Scientist: The target is the N-terminal of MaoC-like dehydratase domain-containing protein from a Rhodobiaceae bacterium.

Target sequence: MLNLNAINYEFPGDSFIIDKKTNELVSLSTGKQTSINIDNNDSHQIFSLIAMSHSGISLDELFKLLDFDVSKGPMLGQCDISFNSKIMLNQKYDVKGRIISLDHKKSKKIGDIDIVKFVVEIILEKEKIVSAEYTLILPC

Starting nanobody, numbered sequentially along its chain: QVQLVESGGGLVQPGGRLRLSCAASGFTFIPDATQWYRQSPGTERELVAAITKGGWFFDYGDSVKGRFTISRDNAKTTVYLEMNSLKPEDTATYYCSALSRFTFYWGRGTQVTVSS

Structure prediction before any mutation:
């Protein structure tokens, strides 16, 4: 049984600055120019990775918080990412995350699973610039 | 200074498997993330897998889904790419890349060739 007190748990988070050199390296990694195109799958991949790497919580720490037995085979499901504004250079970005929901599903075919949704956001001056929502599927 | 050294590439038949290794040297820290890219001649480099400092792992691309797995050793100095059910279209130079303090570091690459 998952720890229901984990609903709305706020991840420790982090802060970072994107300077000109960092933007060029991200563009080179995706093969793109210095501007960010939100319809670009490569940009979505890199910024989803950056968001998670700065969430402040490890995979193991999340399982301990949830009281989940890792031997039962967790699955990371869907990640929905959106860009709400352009990425600006030389600004201090914050990363914040939280557990949105814990749901229990009972199925005659699949058996019991728990579904955990959490969000990780990249924020500039309280504006959500990047939002990534993750779905974690946990067999019971 | 951090250096990345790939190993484990080679020639393998279709359906085979390989394990690539990426060893970081000059290490006193764990990168924010470590990634595997691949590139065939005449194509753009593509991301195939990534693992964060916190152990979150991802694979990319429908062509590799379920066949490639990224992992890291307990000392967190070596990152692996387990490649199963290899196909001729997996033939490429595979590059290790690390993200640390928003700087990308690149290895020299290791060749993987899948051919009869």
């Amino acid at each position: 049984m998952l720890n229901l007190n984990a609903i709305n748990y706020e991840f420790p988070g982090d802060s970072f600055i994107i300077d000109k050199k960092t933007n060029e390296l991200v563009s080179l990694s995706t093969g793109k120019q210095t501007s960010i195109n939100i319809d670009n799958n490569d940009s979505h991949q890199i910024f989803s990775l950056i968001a998670m790497s700065h969430s402040g919580i490890s995979l193991d720490e999340l399982f301990k918080l949830l009281d989940f037995d890792v031997s039962k085979g967790p699955m990371l499901g869907q990640c929905d990412i959106s860009f709400n504004s352009k990425i600006m250079l030389n600004q201090k970005y914050d990363v914040k995350g939280r557990i949105i929901s814990l749901d229990h599903k009972k199925s005659k075919k699949i058996g019991d699973i728990d579904i955990v949704k959490f969000v990780v956001e990249i924020i500039l001056e309280k504006e959500k610039i990047v939002s990534a929502e993750y779905t974690l599927i946990l067999p019971c | 200074q951090v250096q990345l050294v790939e190993s484990g590439g080679g020639l393998v038949q279709p359906g085979g498997r390989l394990r690539l290794s990426c060893a970081a040297s000059g290490f006193t820290f764990i990168p924010d993330a470590t990634q595997w890219y691949r590139q065939s001649p005449g194509t753009e480099r593509e991301l195939v897998a990534a693992i964060t400092k916190g152990g979150w792992f991802f694979d990319y691309g429908d062509s590799v889904k379920g066949r490639f797995t990224i992992s890291r050793d307990n000392a967190k100095t070596t990152v692996y790419l387990e490649m199963n059910s290899l196909k001729p279209e997996d033939t490429a130079t595979y590059y290790c890349s690390a993200l640390s303090r928003f700087t990308f570091y690149w290895g020299r690459g290791t060749q993987v060739t899948v051919s009869s």

Colleague: All structures and outcomes here are computed, not measured.

Scientist: What does the first step, F57->P in the binder's CDR2, do?

Colleague: F57 rests against target L59. The swap is predicted to stabilize the complex, so it is kept. Proline only grazes target L59 and L76, so the benefit may come from its ring restraining the loop.

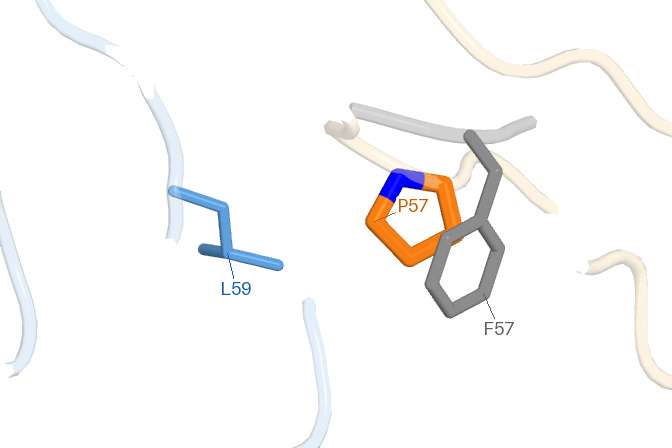
F57->P near target L59, with the old side chain gray, the new one orange and the target blue. These views use one predicted model apiece and draw its polar contacts as dashes; the text goes by what most predictions agree on, which may be fewer bonds.

Scientist: And another proline in that loop, G54->P?

Colleague: G54 makes a backbone-to-backbone hydrogen bond with target L59. The predicted effect is strongly negative, and glycine stays. P54 touches target S53 and S58, but the bond is gone. Proline's missing amide hydrogen and restricted backbone could both explain that.

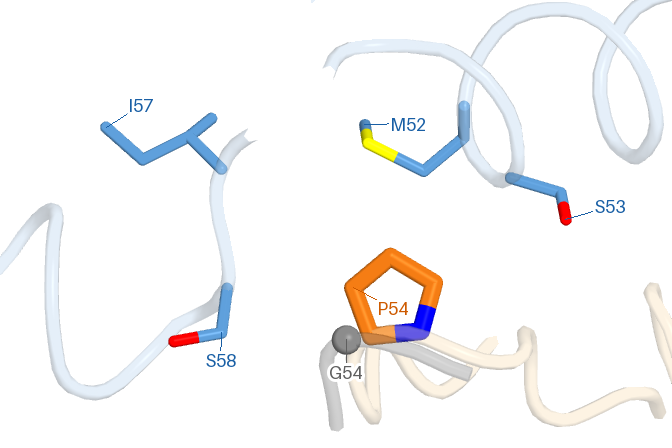
G54->P among target M52, S53, I57 and S58.

Scientist: What about D32->N in CDR1?

Colleague: The backbone of D32 hydrogen-bonds to target S53. This swap is predicted to destabilize the complex and is dropped. N32 bonds to the backbone of target S53 and touches H54. Elsewhere, the binder gains contacts with target T22 and V26 but loses others with Q45, F47 and L76, apparently a poor exchange.

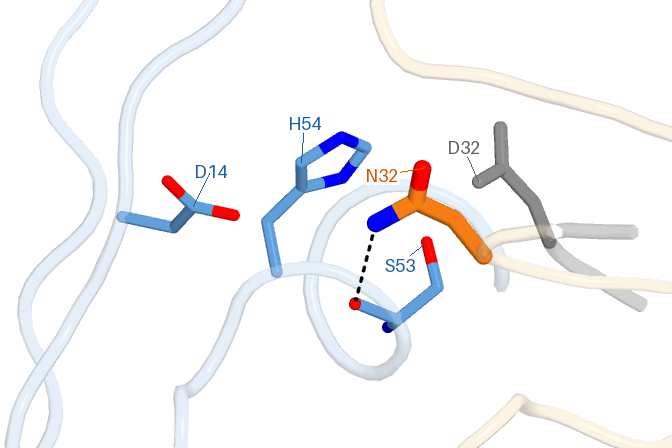
D32->N with target D14, S53 and H54.

Scientist: How does G54->N/W56->F/T103->N fare?

Colleague: G54 has its bond to target L59. W56 lies against target M52, S58, L59, L62 and F118 and bonds to the I57 backbone, while T103 in CDR3 brushes target L25. The predicted effect is positive, and all three swaps carry forward.

N54 keeps the L59 bond, touches target S53 and S58, and adds hydrogen bonds to S55 and the backbones of M52 and I57. F56 covers much the same hydrophobic patch as tryptophan, and N103 has no lasting contact. Asparagine's amide can both donate and accept hydrogen bonds, which plausibly suits the site at 54, though no swap is isolated here.

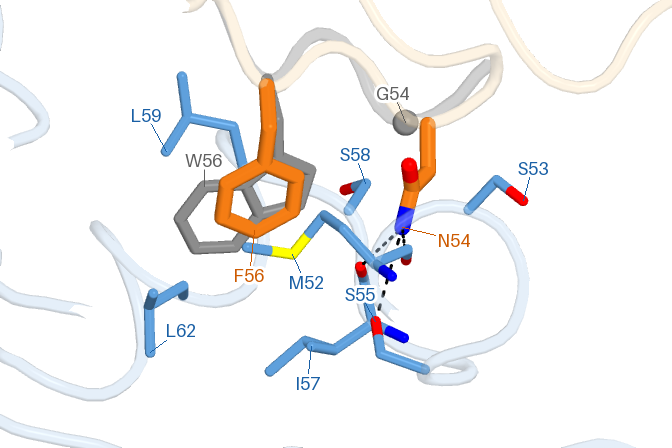
G54->N/W56->F with target M52, S55, I57, L59 and L62.

Scientist: Suppose the step is D32->E/F102->I/Y105->Q.

Colleague: In the best design so far, D32 hydrogen-bonds to target H54, F102 nestles among target I18, I36, F47 and I50, and Y105 has no consistent partner. Together the swaps are predicted to destabilize the complex greatly and are discarded. No reliable binding arrangement emerges. Isoleucine may fill that hydrophobic site less well than a ring, but the other swaps could also be responsible.

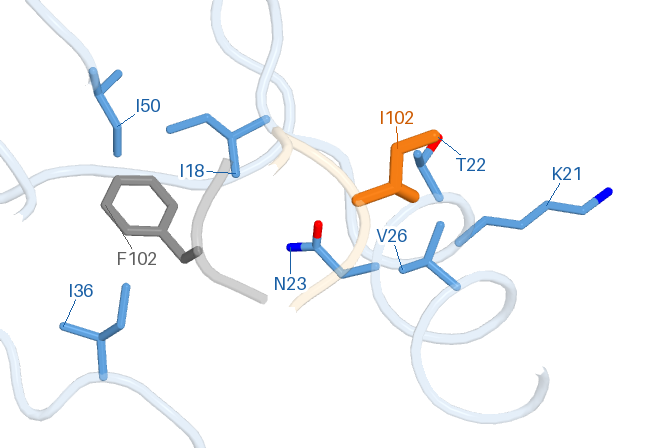
F102->I overlaid on the earlier design's pose, with target I18, I36 and I50.

Scientist: What happens with N103->V alone?

Colleague: N103 has no regular contact with the target. The predicted effect is neutral, so asparagine remains. Valine reaches target L25 and binder F102 picks up target F16, while binder D32 loses its bond to target H54 and binder L99 leaves target I46. The gains and losses may cancel.

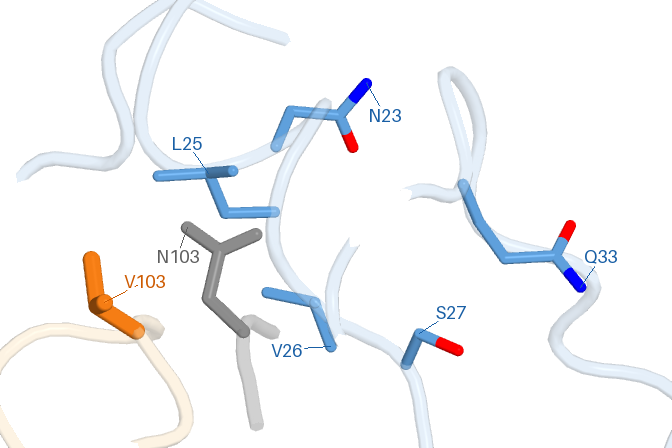
N103->V near target N23, L25 and V26.

Scientist: And P57->G/D59->L/F102->G?

Colleague: P57 lightly touches target L59 and L76, D59 has no steady partner, and F102 sits against target I18, I36, F47 and I50. The predicted effect is strongly negative, and nothing is kept. The binder cannot be placed with confidence. Glycine removes the ring at 102 and loosens the backbone at 57, and either could contribute.

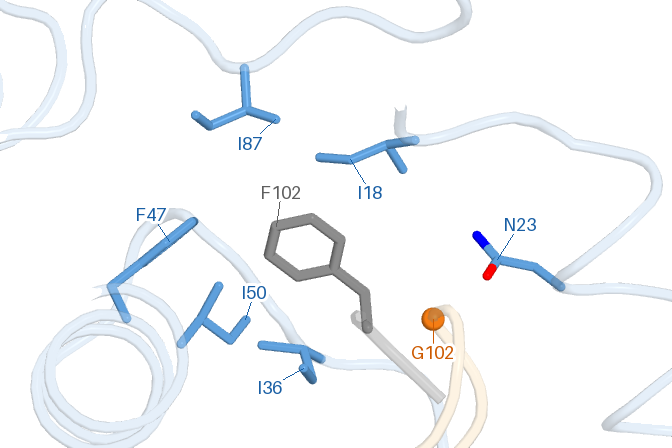
F102->G overlaid on the earlier design's pose, with target I18, I36, F47 and I50.

Scientist: What comes of D32->K/R101->Q/F104->Y?

Colleague: D32 bonds to target H54, R101 leans on target F16, and F104 on target I46. This set is predicted to destabilize the complex severely and is dropped. There is no dependable pose to read contacts from. Reversing the charge at 32 or bringing a hydroxyl to a nonpolar contact at 104 might be costly.

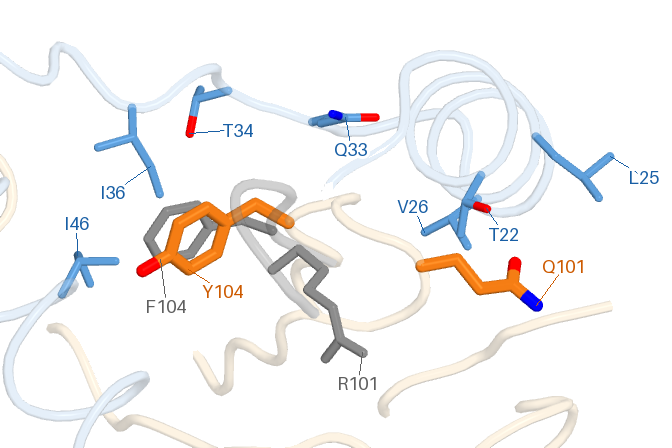
R101->Q/F104->Y overlaid on the earlier design's pose, with target T22, V26 and I46.

Scientist: How about D59->Q in CDR2?

Colleague: Binder D59 makes no persistent target contact. Predicted stability is essentially unchanged, and aspartate stays. Glutamine finds no partner either, which probably explains the indifference.

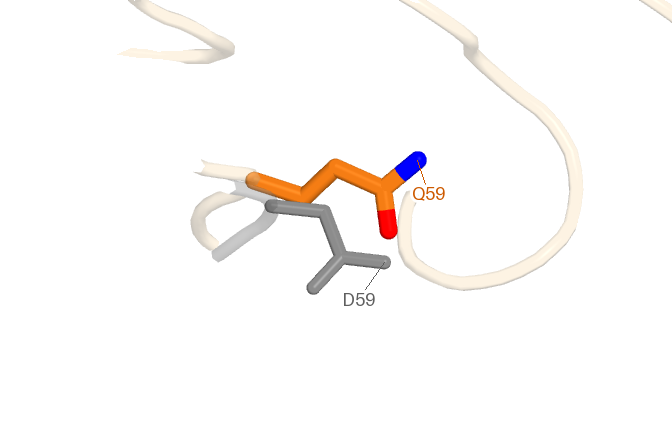
D59->Q, with no target residue near enough to draw.

Scientist: Then F29->L/D32->Q/F56->N?

Colleague: F29 has no steady contact, D32 bonds to target H54, and F56 covers target M52, S58, L59, L62 and L76. A large negative effect is predicted, so the swaps are set aside. The binder adopts a different pose, with Q32 against target V70 and P74 and neither L29 nor N56 engaged. A small polar residue seems ill suited to the patch F56 occupies, though this step cannot single it out.

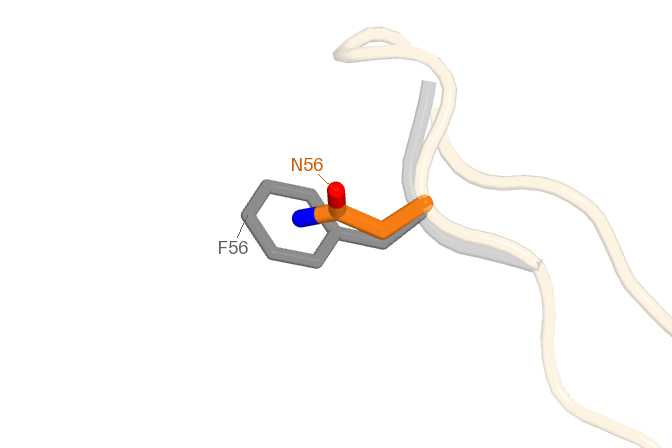
F56->N with the old binder overlaid on the new pose and no target residue near enough to draw.

Scientist: What does A50->V/F58->V/R101->M do?

Colleague: A50 touches target L49, F58 spans target L49, M52, L76 and Y134, and R101 meets target F16. The combination is predicted to destabilize the complex heavily and is not retained. Its placement is uncertain. Valine could be too bulky at 50 and too small at 58, disturbing the fit around target L49.

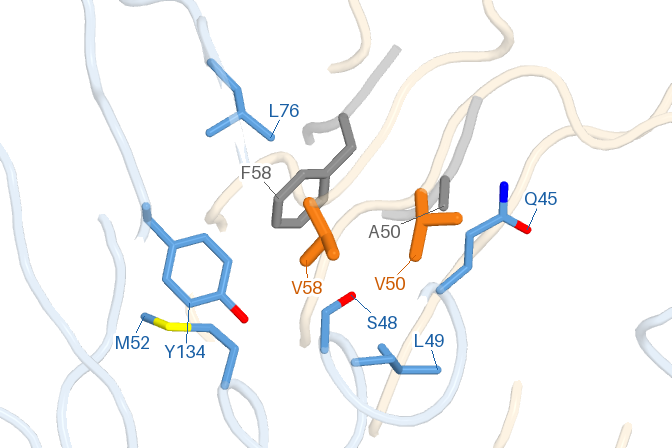
A50->V/F58->V with target L49, M52, L76 and Y134.

Scientist: And F56->L by itself?

Colleague: F56 lies on target M52, S58, L59, L62 and L76. The predicted effect is strongly negative, so phenylalanine stays. With only this swap, the binder no longer settles into a credible pose. Since leucine is also hydrophobic, the patch appears to need the broad, flat surface that phenylalanine and tryptophan share.

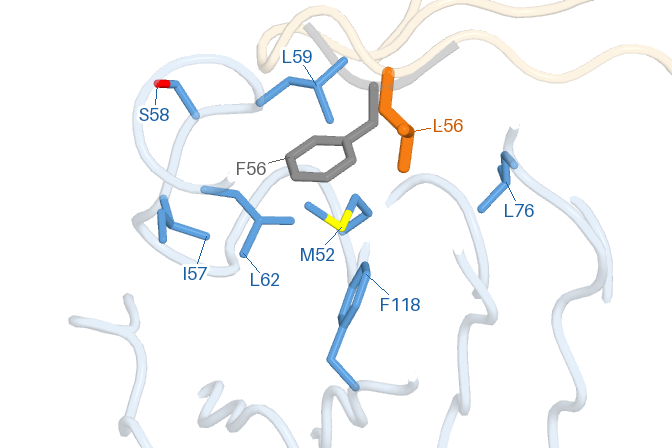
F56->L with target M52, L59, L62, L76 and F118.

Scientist: What about F104->S in CDR3?

Colleague: F104 presses against target I46. Serine is predicted to destabilize the complex greatly and is rejected. It touches target L25 and hydrogen-bonds to S29, but the binder shifts, losing contacts with target H54, Q45 and L76. The ring probably helps hold the whole nanobody in position.

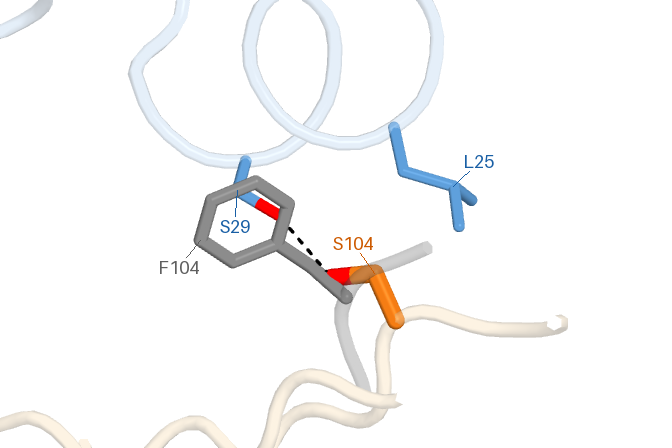
F104->S with the old binder overlaid on the new pose, beside target L25 and S29.

Scientist: How does K53->Y/N54->I/F56->V turn out?

Colleague: K53 touches target S53, N54 bonds to target M52, S55, I57 and L59, and F56 covers the neighboring hydrophobic patch. The predicted effect is very negative, leaving the best design so far unchanged. No trustworthy pose results. Isoleucine's side chain cannot hydrogen-bond and valine has no ring, both plausible causes, although the swap at 53 may also matter.

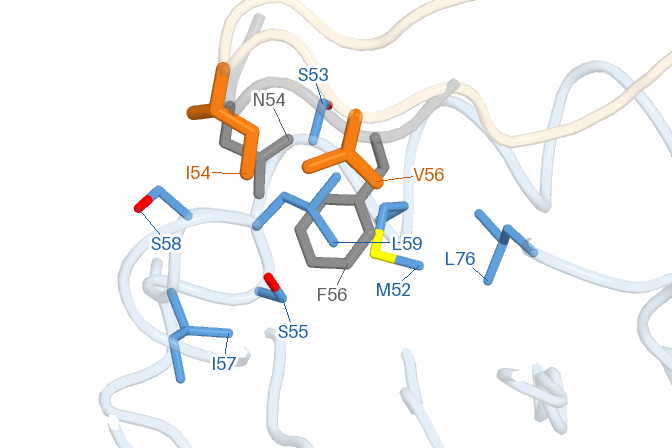
N54->I/F56->V overlaid on the earlier design's pose, with target M52, S55, I57 and L59.

Scientist: And F56->Y/S100->H/N103->L?

Colleague: F56 sits on the patch around target M52 and L59, while S100 and N103 lack steady contacts. These swaps are predicted to destabilize the complex sharply and are dropped. Y56 keeps target L59 but otherwise meets F63 and P74. L103 touches target T22 and V26, and H100 stays unengaged. Tyrosine's hydroxyl may fit the original patch poorly, but its effect is not separated from the others.

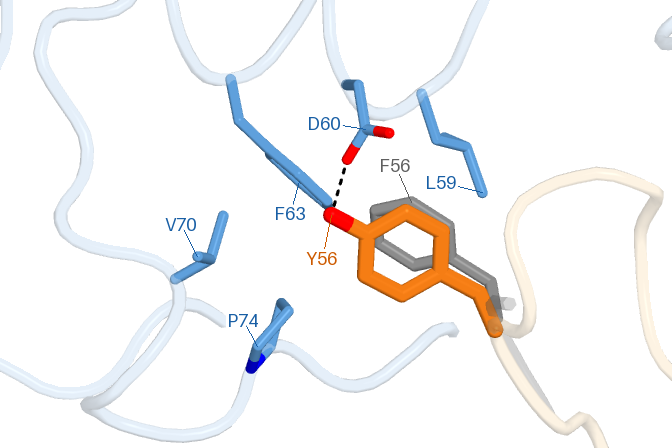
F56->Y with the old binder overlaid on the new pose, near target L59, F63 and P74.

Scientist: What does R101->N do?

Colleague: R101 rests on target F16. The predicted effect is positive, making this the best design so far. N101 hydrogen-bonds to the backbone of target I17 and touches D19, and binder D32 gains contact with target I50. A short amide fixed to the target backbone may anchor CDR3 better than a long, flexible arginine.

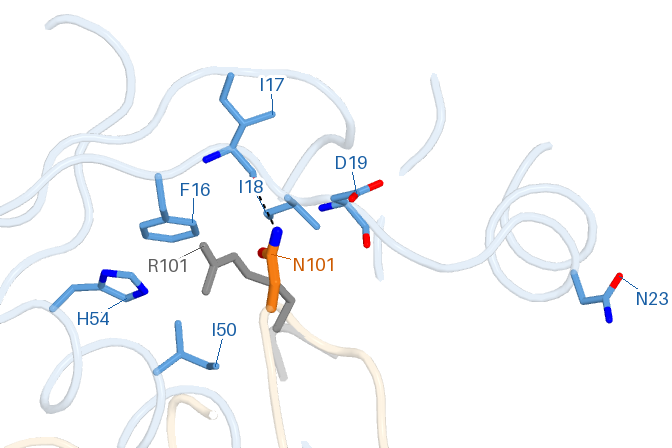
R101->N with target F16, I17 and D19.

Scientist: And N54->Q?

Colleague: N54 bonds to target S55 and the backbones of M52, I57 and L59. Glutamine is predicted to destabilize the complex greatly, so asparagine remains. Q54 keeps the L59 bond but trades the others for a bond to the backbone of target S53. The pose moves, and binder L99 loses target I46. The extra methylene likely carries the amide past its partners.

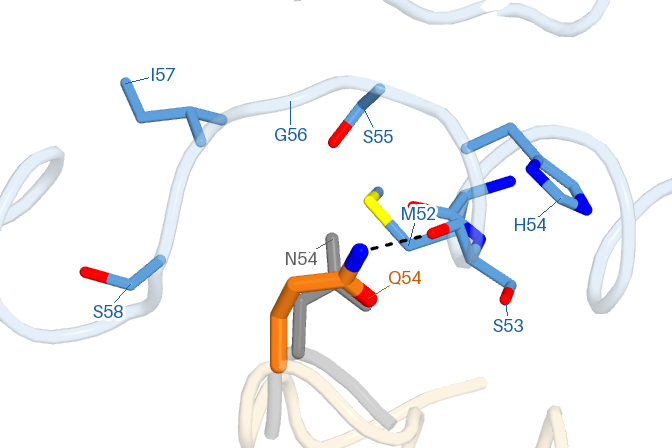
N54->Q with target M52, S53, S55 and I57.

Scientist: Which design is best overall?

Colleague: The one carrying G54->N/W56->F/F57->P/R101->N/T103->N. Its complex is predicted to be far more stable than the starting one, and its interface is modelled with confidence.

Its sequence: QVQLVESGGGLVQPGGRLRLSCAASGFTFIPDATQWYRQSPGTERELVAAITKNGFPFDYGDSVKGRFTISRDNAKTTVYLEMNSLKPEDTATYYCSALSNFNFYWGRGTQVTVSS

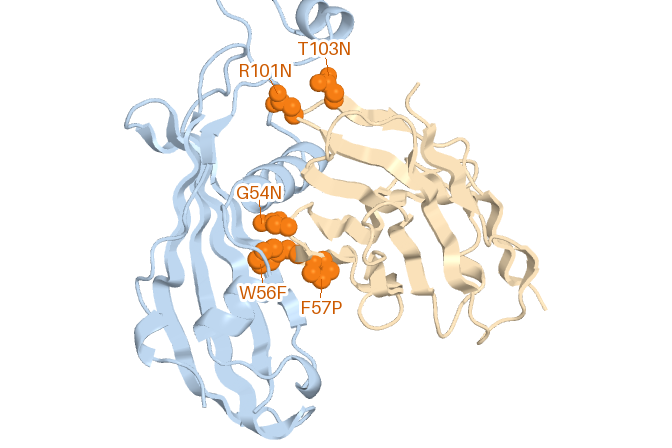
The final complex, with the target pale blue, the binder pale orange and side chains that differ from the start as orange spheres.

Scientist: So what does this target want from a binder?

Colleague: The predictions favor aromatic rings on two hydrophobic areas. In CDR2, F56 covers target M52, L59, L62, L76 and F118, with F58 alongside on target L49, M52, L76 and Y134. In CDR3, F102 meets target I18, I46, F47 and I50, and F104 adds to the I46 contact. Single swaps support the rings at 56 and 104, whereas the case for 58 and 102 rests on contacts and combined swaps.

Beside those rings, they favor short polar side chains on the binder: N54 for the target stretch from M52 to L59, N101 for the target's I17 backbone, and D32 for target S53. Proline is preferred over phenylalanine at binder position 57, while 59 and 103 tolerate the single swaps tried.

They argue against proline or glutamine at 54, leucine at 56, serine at 104 and, less strongly, asparagine at 32. Even a chemically similar replacement is best treated with caution where it changes the reach of an amide or the shape of a hydrophobic side chain.